The surface this binder covers on an RNA 2',3'-cyclic phosphodiesterase from Planctomycetia is made largely of strands and loops, rich in arginine and dotted with hydrophobic side chains. The binder is a 67-residue minibinder with three helices.

Target sequence: MKPVRTFIAINLSSSARDAAESIMGDLAQCGDAVRTVHRENLHITLKFLGEIQIEETVNVCRVVTQAALMTPKFSVVASGTGAFPDRERLRVIWWGTTEGSEQLGALHDLIDQGLSNLGYPGETKKYHPHVTLARVRSRELDADQVRVVMDKYAEEPSVEFLAEEIVVYSSFLGPDGPRYEVVGRGQLG

Starting binder: MDKLFEKVKKAILEYAKKKGIKVDFDDEEDADKAYDVAEEMLDDKYGKDSDMAWIVFSLLDEYFFLQ

This is the structural model for those sequences.
């Protein structure tokens, strides 16, 4: 049996990736305790499945295709910086959404429901749409410098793009960061 | 079910036990402790500041904060 880490996402437009890259450039200057996401890997996760059997990806793609057909295209505005778990405990630095957050949540719920019908566990935590920009480690972290960058980008830039497609990705973790491969796509209605 | 994460969690718990440290993965207040134990374990196994640590940190991020 060959398991594959699988997640479902919306891609960013080229202009949104450019804006995210500017923020990540400043984050990268905060030192080796901060690792930014590769530009090509930027996305908004709709659902993370973890390791599933590769044979099951066909059914996941079917759920995604149906969810996409049921969902009209919608605008997303990427704006605002934040952190998980919070500003005082920096582990993941993210770029948020304003317009489109409710539609992203609805799409997440639709996919989560379809996957539950296949026997995948339903989500227990509240869905928080975001673009991961960087991960941090506590050792030698200059948290105040990271917060200065977060504040610099707290309101600008705001970048609008159209959500048109859901992508199912497989993810291959490595020491240089993950590598993603497309497993399937669903076009929004 | 994430078999890679379960292997990593088991390794962290075994290392913590050898060091007399108790880590509760069901308690979000213990998240920082889990990261600290993982970093020390990885330093011992791969040397200080190994890139392998970022794989483990990504898995912990997913577990505690991203799902």
């Amino acid at each position: 049996m060959k398991p594959v880490r699988t997640f479902i996402a919306i891609n960013l437009s080229s202009s949104a990736r450019d804006a995210a890259e500017s923020i990540m450039g400043d984050l990268a200057q905060c030192g080796d305790a901060v690792r930014t996401v590769h530009r090509e890997n930027l996305h908004i996760t709709l659902k993370f499945l973890g390791e599933i059997q590769i044979e099951e990806t066909v059914n996941v793609c079917r759920v995604v295709t149906q969810a996409a057909l049921m969902t009209p295209k919608f605008s997303v505005v990427a704006s605002g910086t934040g952190a998980f778990p919070d500003r005082e405990r920096l582990r993941v630095i993210w770029w948020g959404t304003t317009e489109g957050s409710e539609q992203l949540g609805a799409l997440h719920d639709l996919i989560d429901q379809g996957l539950s019908n296949l026997g995948y566990p339903g989500e227990t935590k509240k869905y928080h749409p975001h673009v991961t920009l960087a991960r941090v480690r506590s050792r030698e972290l200059d948290a105040d410098q990271v917060r200065v960058v977060m504040d610099k980008y707290a309101e600008e830039p705001s970048v609008e793009f159209l959500a048109e497609e859901i992508v199912v990705y497989s993810s291959f973790l490595g020491p240089d960061g993950p590598r993603y491969e497309v497993v399937g796509r669903g076009q929004l209605g | 079910m994430d078999k890679l994460f379960e292997k990593v969690k088991k390794a962290i718990l075994e290392y913590a036990k050898k060091k007399g440290i108790k880590v509760d993965f069901d308690d979000e207040e213990d998240a920082d402790k889990a990261y600290d134990v993982a970093e020390e374990m990885l330093d011992d196994k791969y040397g200080k500041d190994s890139d392998m640590a970022w794989i483990v940190f990504s898995l912990l991020d997913e577990y505690f904060f991203l799902q």

However plausible, the structures and binding effects here are computed, not measured. Each variant is built on the baseline, the best design so far, and compared with it. All edits are to the binder.

Q: Would the D49G variant be a stronger or a weaker candidate for binding the target?

A: Neither; it is predicted to be equivalent. In a binder loop, D49 forms salt bridges with target R137 and R139 but lies near the like-charged target E140. Glycine only grazes R137, so lost attraction may be offset by lost repulsion. The baseline stays.

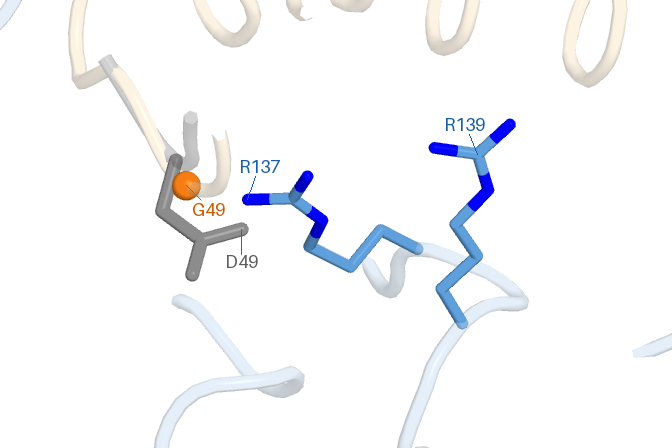
D49G, with the old side chain in gray, the new residue in orange and target R137 and R139 in blue. Here and below, any dashes link polar atoms that lie close in one sampled model; a bond that most other predictions lack is treated as absent in the text.

Q: Is D49W a gain-of-affinity edit?

A: No, it reduces predicted affinity. Tryptophan gives up both salt bridges to rest against target A33. Since glycine loses the same bridges harmlessly, bulk is the likelier problem.

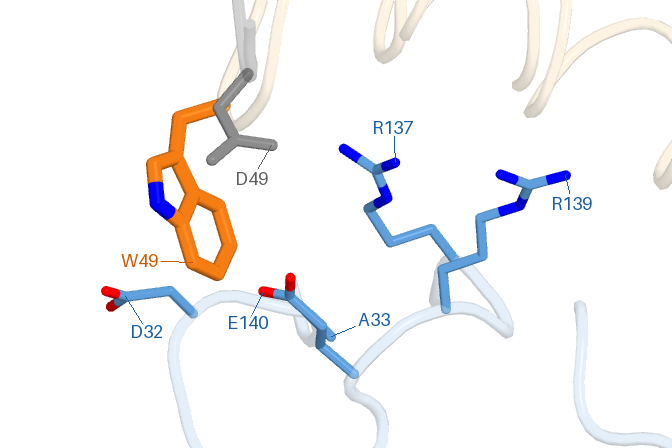
D49W beside target A33, R137, R139 and E140.

Q: I'm deciding whether to order the L66I variant. Does it bind better or worse than the baseline?

A: Neither; modelled binding is about the same. Near the binder's C-terminus, isoleucine keeps leucine's contact with target F84 and adds target V92, to no evident benefit. Leucine stays.

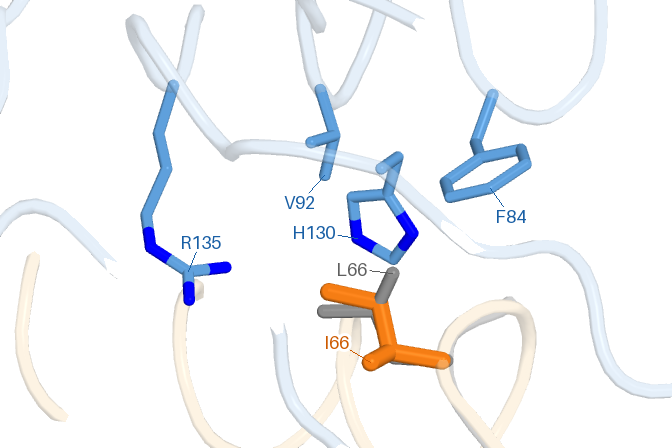
L66I near target F84 and V92.

Q: Does the variant with D36Y and F65I gain or lose affinity?

A: It loses predicted affinity. In helix 2, D36 brushes target S138, while tyrosine finds no lasting partner. In helix 3, F65 lies against target F84, P85 and R91, and isoleucine loses P85. A flat ring may cover this patch better, but either edit could be responsible.

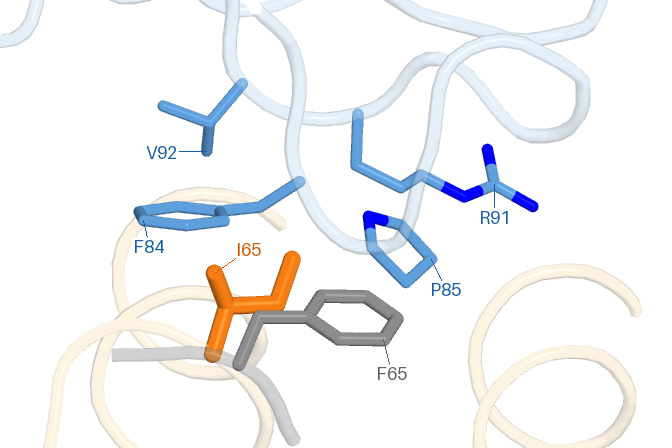
F65I with target F84, P85 and R91.

Q: Would W54E make a stronger or a weaker candidate?

A: Weaker, the prediction suggests. From helix 3, W54 spreads across target A33, R35, R135, V136 and R137. Glutamate forms salt bridges with R35 and R137 and touches target P175 and G177, but charge pairing apparently cannot replace the broad ring.

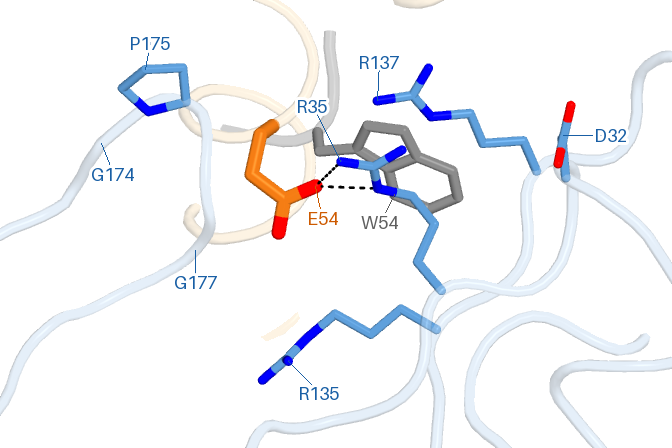
W54E among target R35, R135, R137 and P175.

Q: Do E40D and F57P together raise affinity?

A: No, computed affinity falls. Binder D40 gains a salt bridge to target R139 that E40 lacks, while proline removes F57's contact with target R137. Proline may also distort helix 3, though its effect is not isolated.

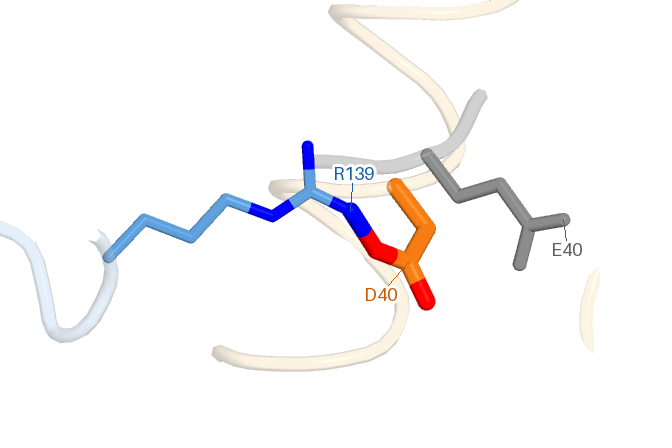
E40D beside target R139.

Q: Before I order it, does the variant with D49F and F64Q bind better or worse?

A: Worse; binding is expected to drop. Binder F49 trades aspartate's salt bridges for contact with target D32, A33, R137 and E140. Position 64 keeps its backbone hydrogen bond to target K125. The result echoes D49W, although F64Q may contribute.

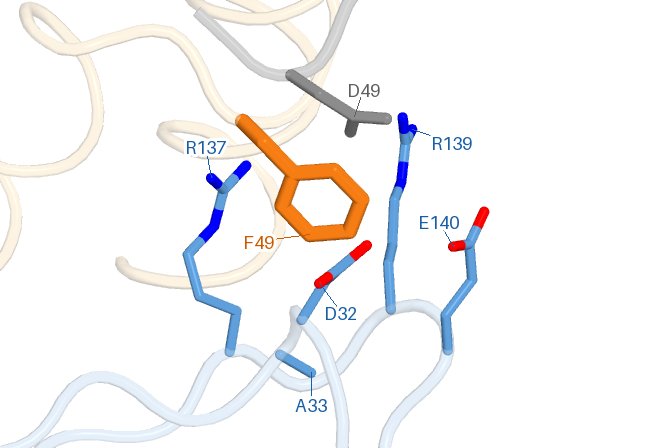
D49F with target D32, A33, R137 and E140.

Q: Does W54D gain or lose affinity against the baseline?

A: It loses affinity in the model. Aspartate pairs with target R35 and R137 but gives up tryptophan's wide footprint. Both acids fall short, suggesting that this site values packing over charge.

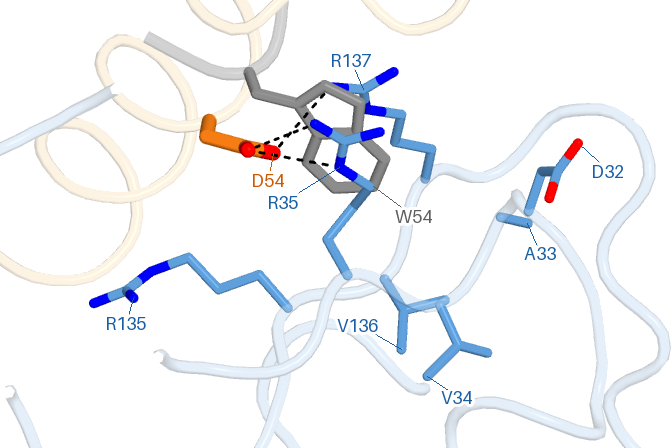
W54D among target A33, R35, R135 and R137.

Q: Would D51Y with L59W give a stronger or a weaker candidate?

A: Weaker, by prediction. Tyrosine exchanges D51's salt bridge with target R35 for packing along the target's G174–G177 loop and hydrogen bonds to its backbone. Binder W59 keeps leucine's contact with target L173 and adds target R5. These added contacts do not explain the decline.

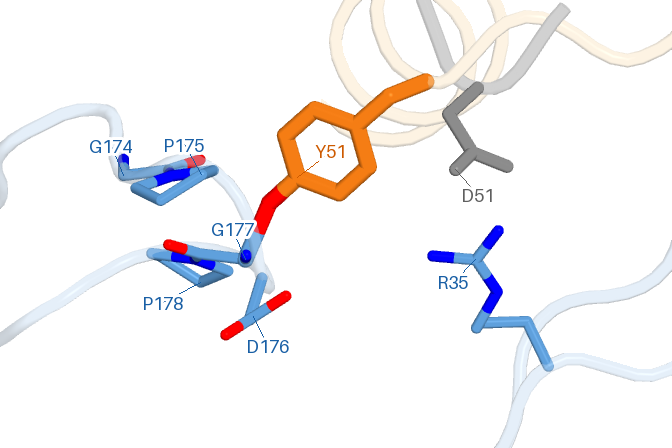
D51Y with target R35 and the G174–P178 loop.

Q: Is L66M with Q67S a gain-of-affinity pair?

A: Yes, predicted affinity improves. Binder position 66 leaves target F84 for H108, E123 and Y127. Position 67 leaves target F48 for V92, with a hydrogen bond to target H130 and a backbone hydrogen bond to target R135. Flexible methionine and small serine may let the tail seat more closely, though neither earns sole credit. Both enter the baseline.

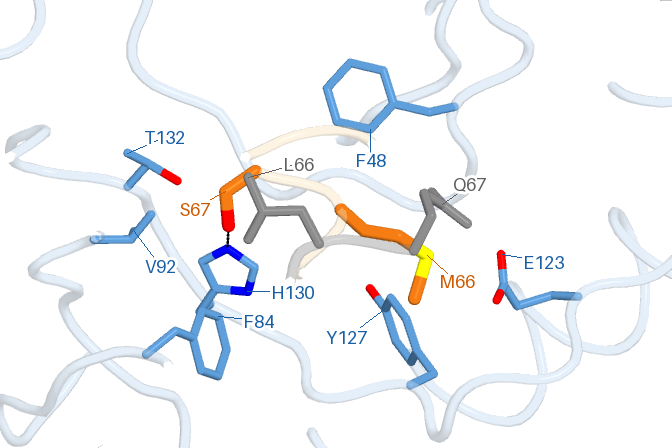
L66M and Q67S among target F48, F84, V92, Y127 and H130.

Q: I'm considering the D61E variant. Does it bind better or worse?

A: Neither; computed binding is about level. The longer acid in helix 3 preserves the contact with target V92 and the salt bridge to target R135. It adds packing against R135, but binder S67 loses its contacts with both residues. Aspartate stays.

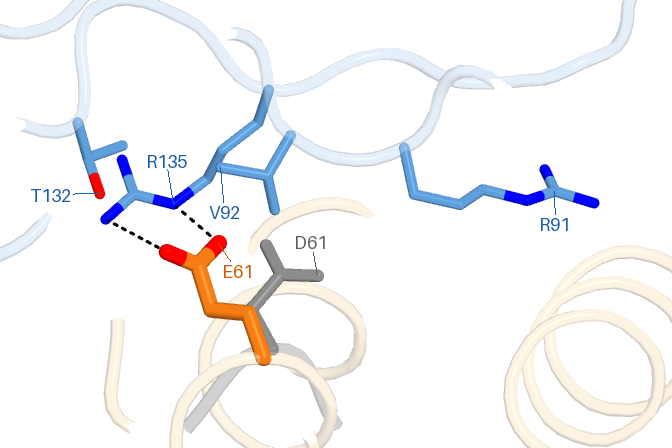
D61E beside target V92 and R135.

Q: Does the D32Y variant gain or lose affinity?

A: It gains predicted affinity and becomes the baseline. In helix 2, both old and new side chains lie against target R89. A ring may suit arginine's flat guanidinium group, but the contacts alone do not settle the reason. Nearby, binder E39 switches its salt bridge from target R139 to R91.

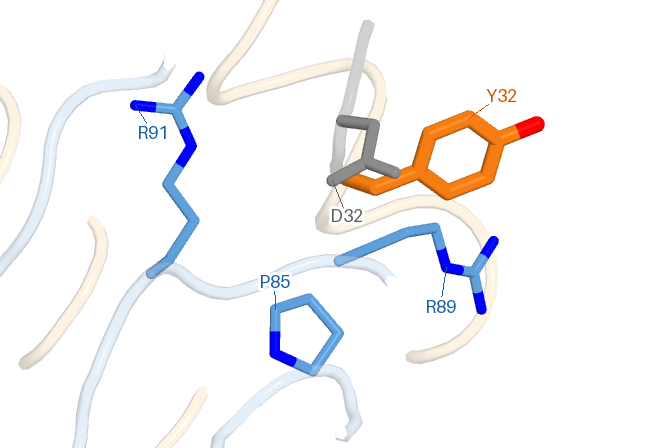
D32Y with target P85, R89 and R91.

Q: Would the variant with D51N and F64M be stronger or weaker?

A: Weaker, the model suggests. Asparagine turns D51's salt bridge with target R35 into a hydrogen bond and adds another to the backbone of target P175. Binder position 64 hardly reaches target K125 either way. The contacts do not single out either edit.

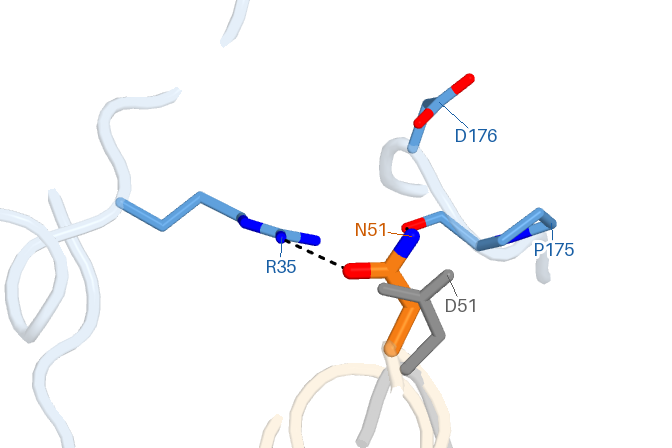
D51N near target R35, P175 and D176.

Q: Is D61F a gain-of-affinity edit?

A: No, it sharply reduces predicted affinity. Phenylalanine still touches target V92 and R135 but cannot form aspartate's salt bridge to R135. Since glutamate is tolerated, the lost charge is a likely cause, perhaps compounded by bulk.

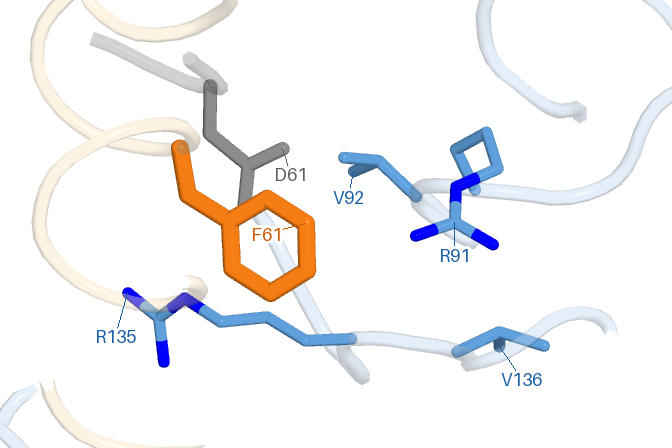
D61F beside target V92 and R135.

Q: If I order the variant with L4Q and D51N, should it bind better or worse?

A: Neither; expected binding is similar, so the baseline stays. In helix 1, Q4 keeps leucine's backbone hydrogen bond to target E51 and adds a hydrogen bond to target R5. Binder N51 loses the salt bridge to target R35. Either that bridge is dispensable, which would implicate F64M earlier, or L4Q compensates.

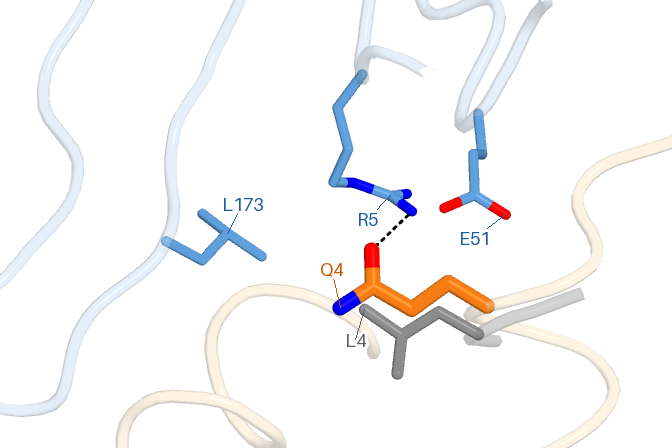
L4Q with target R5, E51 and L173.

Q: Does Y63F gain or lose affinity?

A: Neither; modelled affinity is conserved. Removing the hydroxyl in helix 3 reduces packing against target K125 to a glancing touch, so this contact seems to matter little. Tyrosine stays.

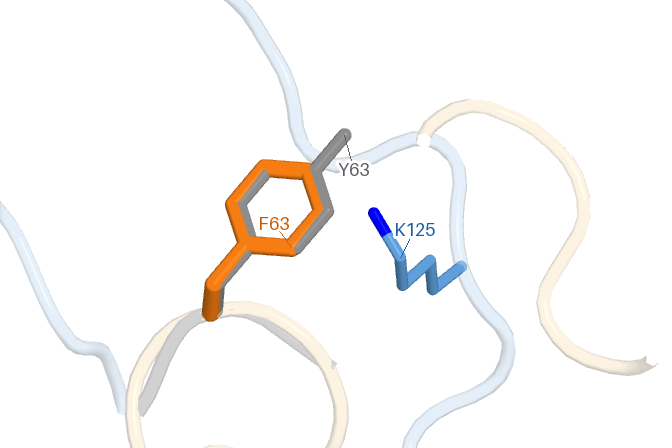
Y63F beside target K125.

Q: Would S58Q make a stronger or a weaker candidate?

A: Stronger, by prediction, and the edit is kept. In helix 3, serine scarcely reaches target R135 and L173. Glutamine settles against both and target G177, and hydrogen-bonds to the backbone of target G174. Its length and amide appear to bridge a gap. Meanwhile, binder D49 replaces D51 as the salt-bridge partner of target R35.

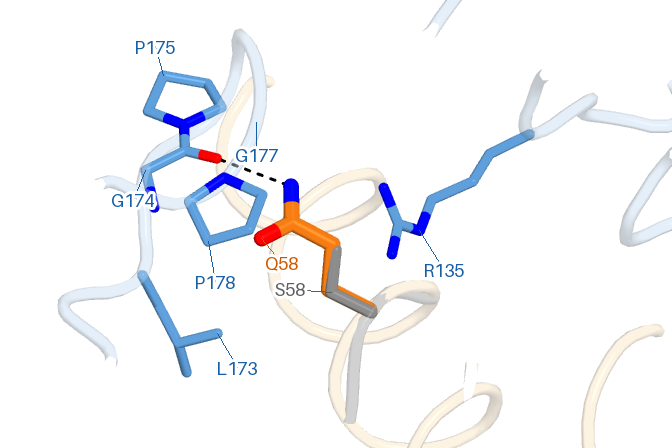
S58Q among target R135, L173, G174 and G177.

The best design overall carries D32Y, S58Q, L66M and Q67S. It is predicted to be far better than the start, and its interface is modelled with confidence.

Final binder: MDKLFEKVKKAILEYAKKKGIKVDFDDEEDAYKAYDVAEEMLDDKYGKDSDMAWIVFQLLDEYFFMS

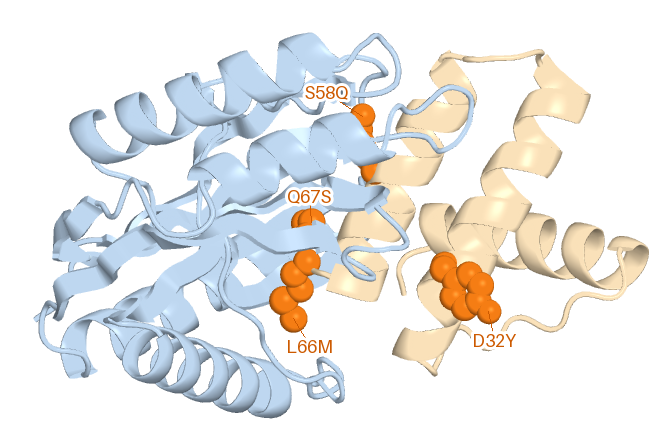
The final complex, with the target pale blue, the binder pale orange and side chains that differ from the start as orange spheres.

Against this target, the predictions favor an interface carried by helix 3 and the tail, supported by helix 2. They favor a broad aromatic at binder position 54, an acid at 61 facing target R135, and a long polar side chain at 58 that reaches the backbone of target G174. They also favor tyrosine at 32 against target R89, and methionine and serine together at 66 and 67.

The predictions disfavor acids at binder position 54, phenylalanine at 61 and bulky aromatics at 49. Proline at 57 and isoleucine at 65 are also suspect, though each appears only alongside another edit. On this arginine-rich surface, the modelled preference is for charge at some sites and close packing at others, so an extra salt bridge is no guarantee of improvement.